# A minibinder against a Moraxella antirestriction protein

The starting design was a 70-residue helical minibinder that rested its first and third helices against a largely helical face of an antirestriction protein from Moraxella. All structures and binding effects described here were computed, and none was measured.

Target sequence, possibly a single domain of the protein: MNKLTVQEAKEFSIGVSTAQNPVLFPVADIAIANEQGRSEFLADHLGSRAAVAFKHCLYEIAGMLNEEYKGGYWEFAEMDDGKVFFCYPADDKLFTCANRLNYAEGVMDNKTFGFICSFIALGRAFYHINQSDAVLLSQKYHNARLWALEKLYNQVYDSQDADLIISYRKFSREFYKFTD

Starting binder: MRRQLRNIIKFLFYFVMLLILKVRERGSKNGGKEIIKNAKKGVELVDKLRKEGASSEEIANALEELYREL

Structure prediction before any mutation:
């Protein structure tokens, strides 16, 4: 087994993701809502009206990015002391994705797919709600973006873990490609 | 573009989007001028905080506080 140094990991060439080299979500320990916590999860984060808009957008975006998407059970997850949430399909498989609007293509696990879909849905739901509901939505959008691109970046690079740095670099590149 | 600057630009974009929603719901007769005036306040706040070395999170929080005061 050939382990890279931290400096080598920072310079490692990241190729286009494929089924053989997919993007995996770089954080293993996330707070997943249990059955008791699910019924009010989205409303607690967004308020009832924005939660409805978000959920509608989420499923539309999932179908847009993955043509084979047929619905299913979604998990609800939190990070950053509850400041960030996302939803992801419980089906632990690889998702082959394309965003026809910006020509992004890639292969990713369920959590990465869910995070990207959730983030796009936070932005898209903005167009379907009133000003009073939009403040929480905007806050959650900012928190998710800040977490993914600054807080997690700093945490990963401070860890001095070469494998985690490569995993994060793959994740962040996929996130930029699909959400830009 | 650095990660921080890219994020701050998105924070400002959504600040302006919030201003637009507020004007639409109030039915303000001076809506366009109000949006421009308040967007300038947002930009000025960001410029000030960046010069003071504020973090991206501090800047996002400050923009939300400004929005709530408008």

Helix 1 supplied most of the interface. At one end, binder R3, R6 and N7 met target Y153, Y176 and E150, respectively. Its middle set F11, Y14, M17 and L18 against a patch around target F126 and H142, and its far end reached target Q131. Helix 3 added mainly polar contacts through S56, E57, E64 and Y67.

## Helix 1 and the target's aromatic residues

According to the prediction, Y14W, in the middle of helix 1, made the binder better at holding the target. The tyrosine had lain against target F126, Y141 and H142. Tryptophan kept those neighbours and also reached G123 and S138, suggesting that its larger ring filled the site more completely. This mutant became the running best.

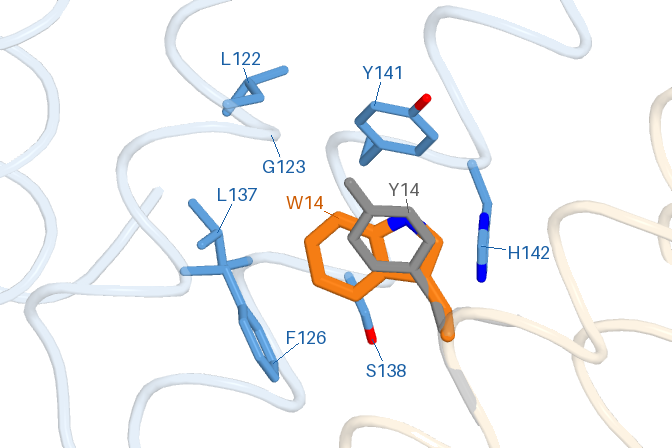
Y14W, with the old side chain in gray, the new one in orange and target residues in blue, including G123, F126, S138, Y141 and H142. The close-ups each come from a single predicted structure, whose polar contacts are dashed; some don't hold up in repeat predictions, and the text doesn't count them.

What R6M did, basically, was reduce predicted binding sharply. Near the start of helix 1, the arginine had leaned on target Y176 and hydrogen-bonded to it. Methionine, which has no comparable polar tip, found no lasting contact with the target, and R6 was kept.

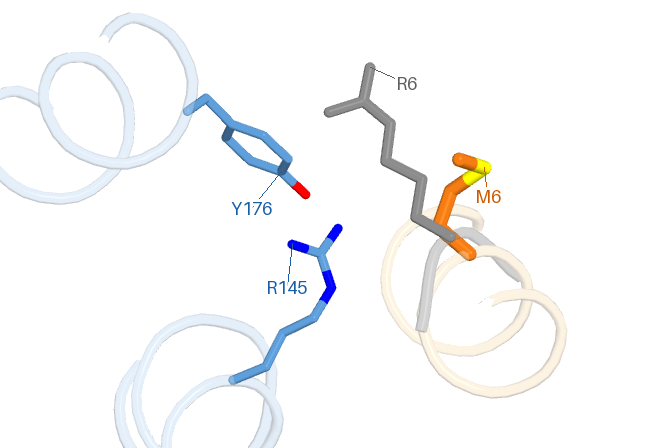
R6M beside target R145 and Y176.

Against the target, the R6E mutant was predicted to perform on par with the running best. Glutamate preserved both the contact and the hydrogen bond with target Y176, while binder R3 gained a hydrogen bond to target Y168. Since the charge could be reversed, hydrogen bonding probably mattered more here than positive charge. The mutation was not carried forward.

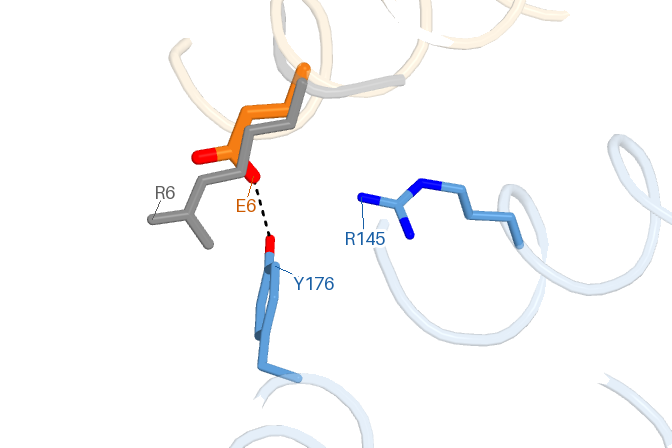
R6E beside target R145 and Y176.

For the M17Y mutant, binding was expected to be far weaker than the running best's. The methionine, on helix 1, had touched target F126 and Y127, whereas tyrosine retained only F126. Its neighbours suffered too: binder W14 lost target S138, L18 lost target V135, and L21 lost target F126. The rigid ring may have kept this stretch of helix from seating closely, and it was not adopted.

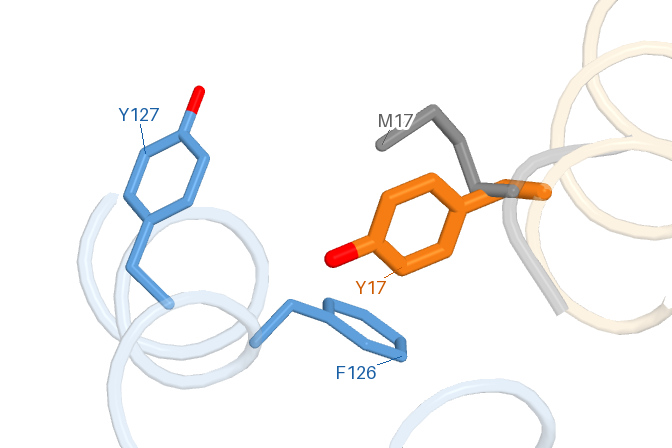
M17Y next to target F126 and Y127.

In the prediction, N7W left the binder much worse at holding the target. The asparagine, early in helix 1, had hydrogen-bonded to target R145 and E150. The mutant could not be placed reliably on the target, so its contacts were unknown. A plausible reading was that a bulky indole did not fit this polar site. The running best stayed as it was.

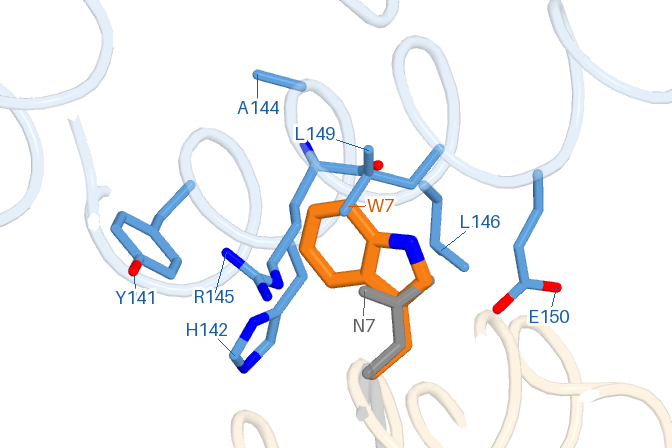
N7W laid onto the earlier design's pose, among target residues including H142, R145, L146 and E150.

The computed effect of R6I was to reduce binding. Where arginine had hydrogen-bonded to target Y176, isoleucine only grazed that residue and target R145. Like the methionine result, this suggested that position 6 needed a polar group able to reach the tyrosine. Arginine again stayed.

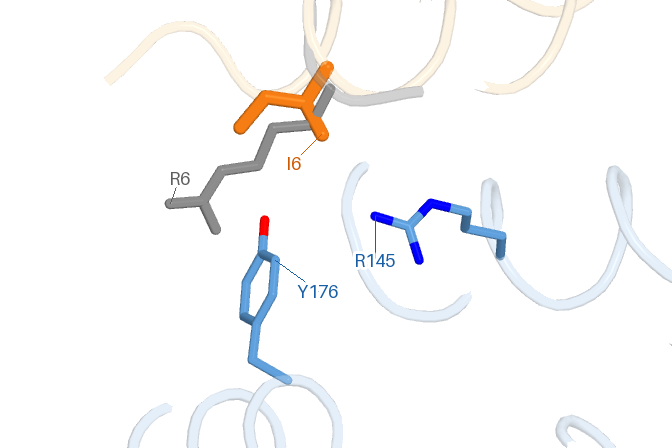
R6I beside target R145 and Y176.

## Helix 3 and its polar contacts

The Y67N mutant performed far worse than the running best in the modelling. Near the end of helix 3, tyrosine had hydrogen-bonded to target Q131 while resting against both Q131 and V135. Asparagine kept the hydrogen bond but gave up the close packing, which pointed to the ring's broad surface as the valuable feature. Y67 was retained.

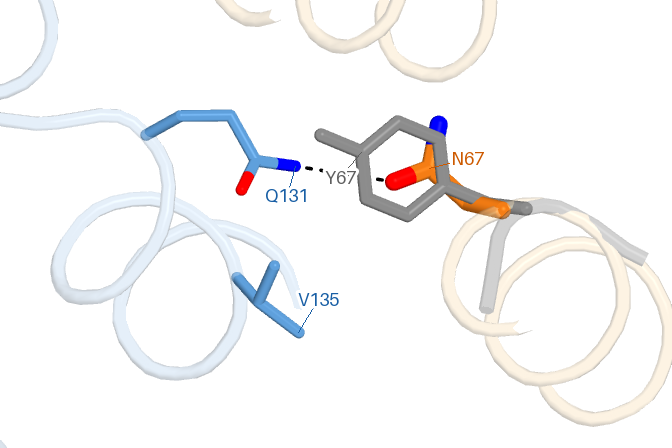
Y67N next to target Q131 and V135.

With E64Y, about one turn earlier in helix 3, expected binding was weaker than the running best's. Glutamate had touched target V135 and hydrogen-bonded to Q139. Tyrosine lay against both but made no hydrogen bond. Either the missing bond or the added bulk could have been responsible, and the mutation was dropped.

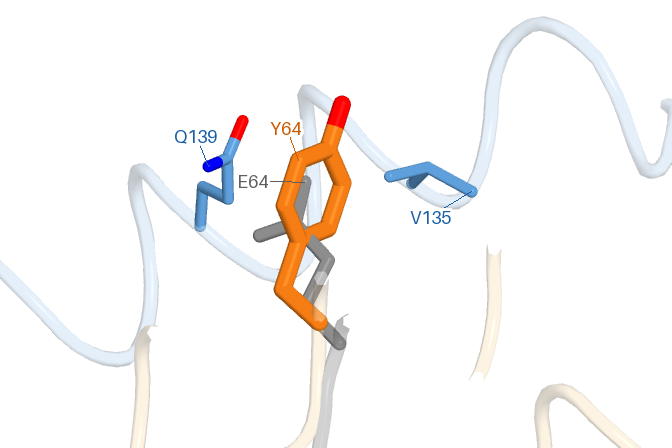
E64Y next to target V135 and Q139.

According to the prediction, E64Q made the binder no better or worse at holding the target. Glutamine stayed against target V135 but also lacked the hydrogen bond to Q139. That bond therefore seemed dispensable, leaving size or shape as the likelier trouble with tyrosine. The running best kept E64.

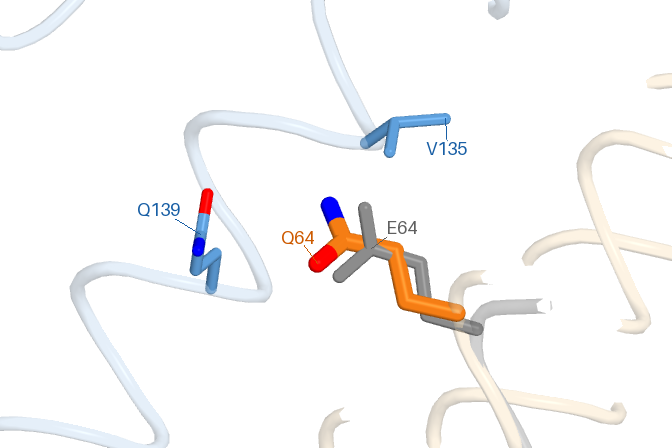
E64Q next to target V135 and Q139.

What S56I did, at the start of helix 3, was lower predicted binding. Serine's hydrogen bond to target E150 gave way to a nonpolar contact with target L146. Binder E57 also lost its salt bridge to target K83, although binder R3 gained one to E150 and binder K10 no longer sat close to the like charge of target R145. These gains apparently did not repay the disturbed polar contacts, and S56 stayed.

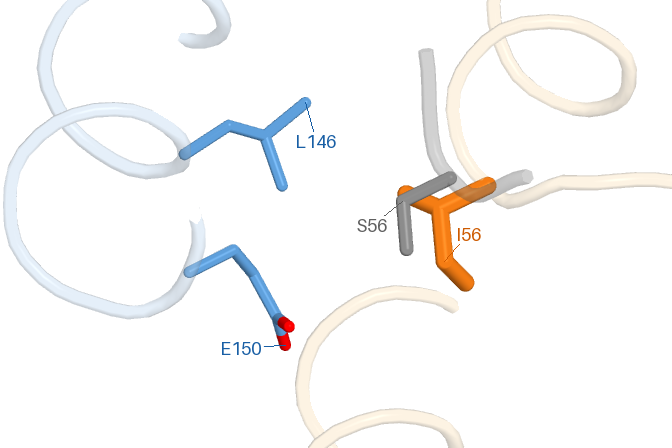
S56I beside target L146 and E150.

## Helix 1, from target E150 to F126

Against the target, the N7S mutant was predicted to perform better than the running best. Serine kept the hydrogen bond to target E150 but lost asparagine's packing there and its bond to target R145. Binder K10 also ceased to sit near the positive charge of R145, though that had happened in the poorer R6M and S56I mutants too. The contacts thus did not clearly explain the gain, but together with N7W it suggested a site with little room. N7S joined Y14W in the running best.

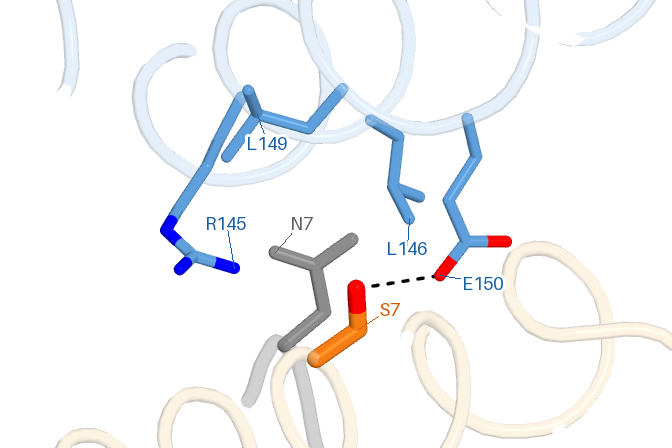
N7S among target R145, L146, L149 and E150.

For the M17K mutant, binding was expected to be stronger than the running best's. Lysine kept methionine's contact with target F126 and lost the one with Y127, as tyrosine had, but the neighbouring binder residues held their contacts. A slim, flexible chain may have been able to lie along F126 with its charge in solvent, although the contacts did not show why it beat methionine. M17K was carried forward with Y14W and N7S.

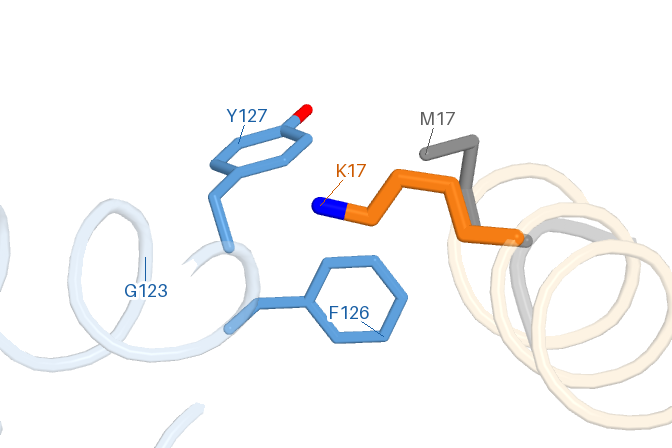
M17K near target G123, F126 and Y127.

By the prediction, F11M left the binder's hold on the target about the same. Methionine covered target H142 and L146 just as phenylalanine had, and binder S7, a turn away on helix 1, gained a hydrogen bond to target R145. Nonpolar surface seemed sufficient here, with or without a ring. The running best kept F11.

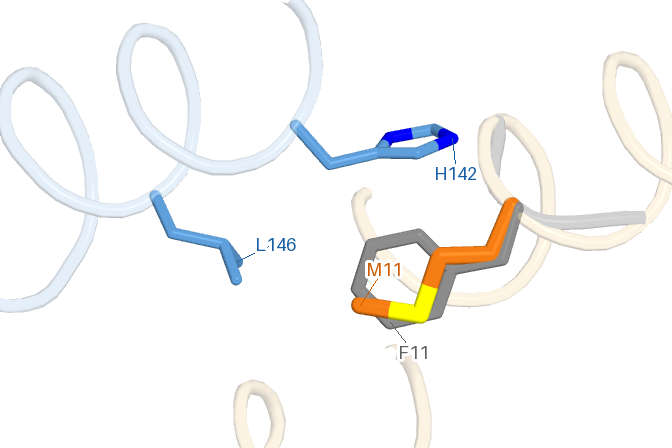
F11M against target H142 and L146.

## Helix 2 and the surface around target H142

What K51E did, basically, was leave predicted binding as it was. This position lay on helix 2, and neither lysine nor glutamate made a persistent contact with the target, which probably explained why reversing the charge mattered so little. The mutation was not kept.

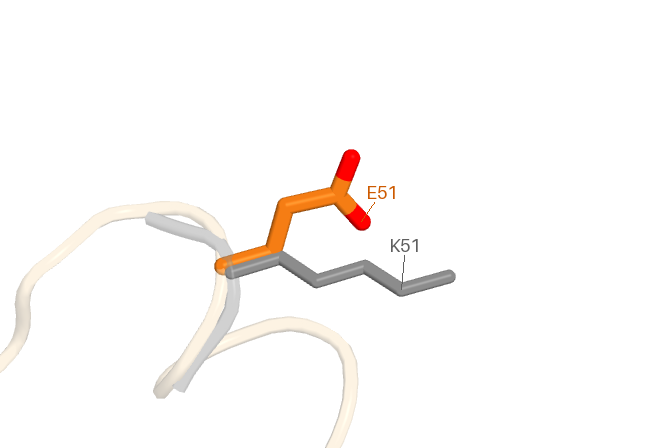
K51E, with no target residue near enough to be drawn.

The A60L mutant performed on par with the running best in the modelling. Alanine, on helix 3, had made no stable contact. Leucine reached target H142, and binder K17 gained a hydrogen bond to target Y127. Added contacts did not by themselves bring a predicted benefit, so A60 remained.

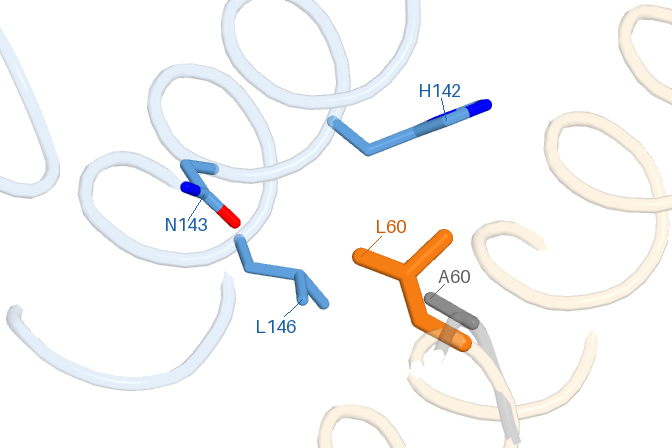
A60L near target H142, N143 and L146.

For W14Y, which restored the starting residue in the middle of helix 1, expected binding was weaker than the running best's. Tyrosine still met target F126, Y141 and H142, but lost tryptophan's contacts with G123, L137 and S138. The larger ring's advantage had therefore persisted alongside S7 and K17, and W14 was retained.

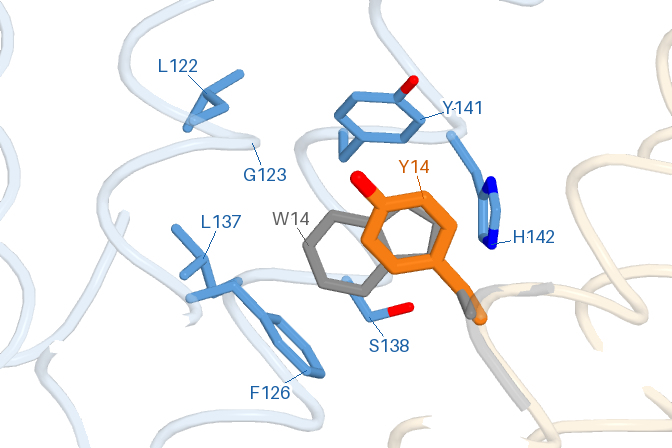
W14Y among target residues including G123, F126, L137, S138, Y141 and H142.

## The whole interface

The best design overall carried N7S, Y14W and M17K. It was predicted to bind far better than the starting design, and its interface was modelled with confidence.

Final binder: MRRQLRSIIKFLFWFVKLLILKVRERGSKNGGKEIIKNAKKGVELVDKLRKEGASSEEIANALEELYREL

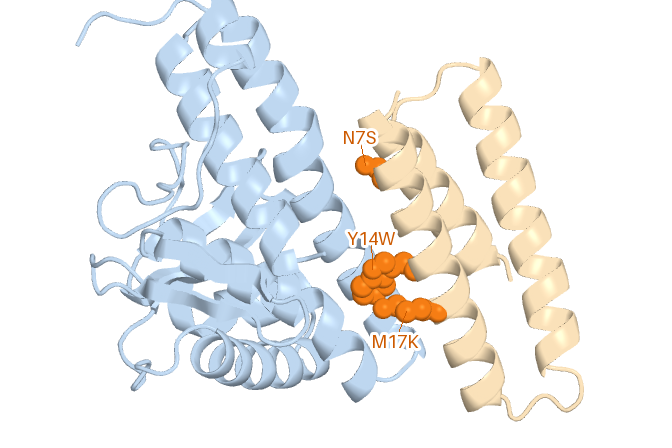
The final complex, with the target in pale blue, the binder in pale orange and the side chains that differ from the start as orange spheres.

On helix 1, the predictions favoured tryptophan at binder position 14, filling the site lined by target F126, S138, Y141 and H142. They preferred a small hydrogen-bonding residue at 7, facing target E150, and a flexible chain at 17, where lysine did best. Position 6 called for a polar partner for target Y176, of either charge, while 11 accepted phenylalanine or methionine.

On helix 3, they favoured serine at 56 for target E150, glutamate or glutamine at 64, and the tyrosine ring at 67 against target V135. Binder L18, L21, E25 and the salt-bridging E57 also remained in the interface, but were never varied. The changes to avoid, as predicted, were large rings at 7, 17 or 64, nonpolar replacements at 6 or 56, and smaller side chains at 14 or 67.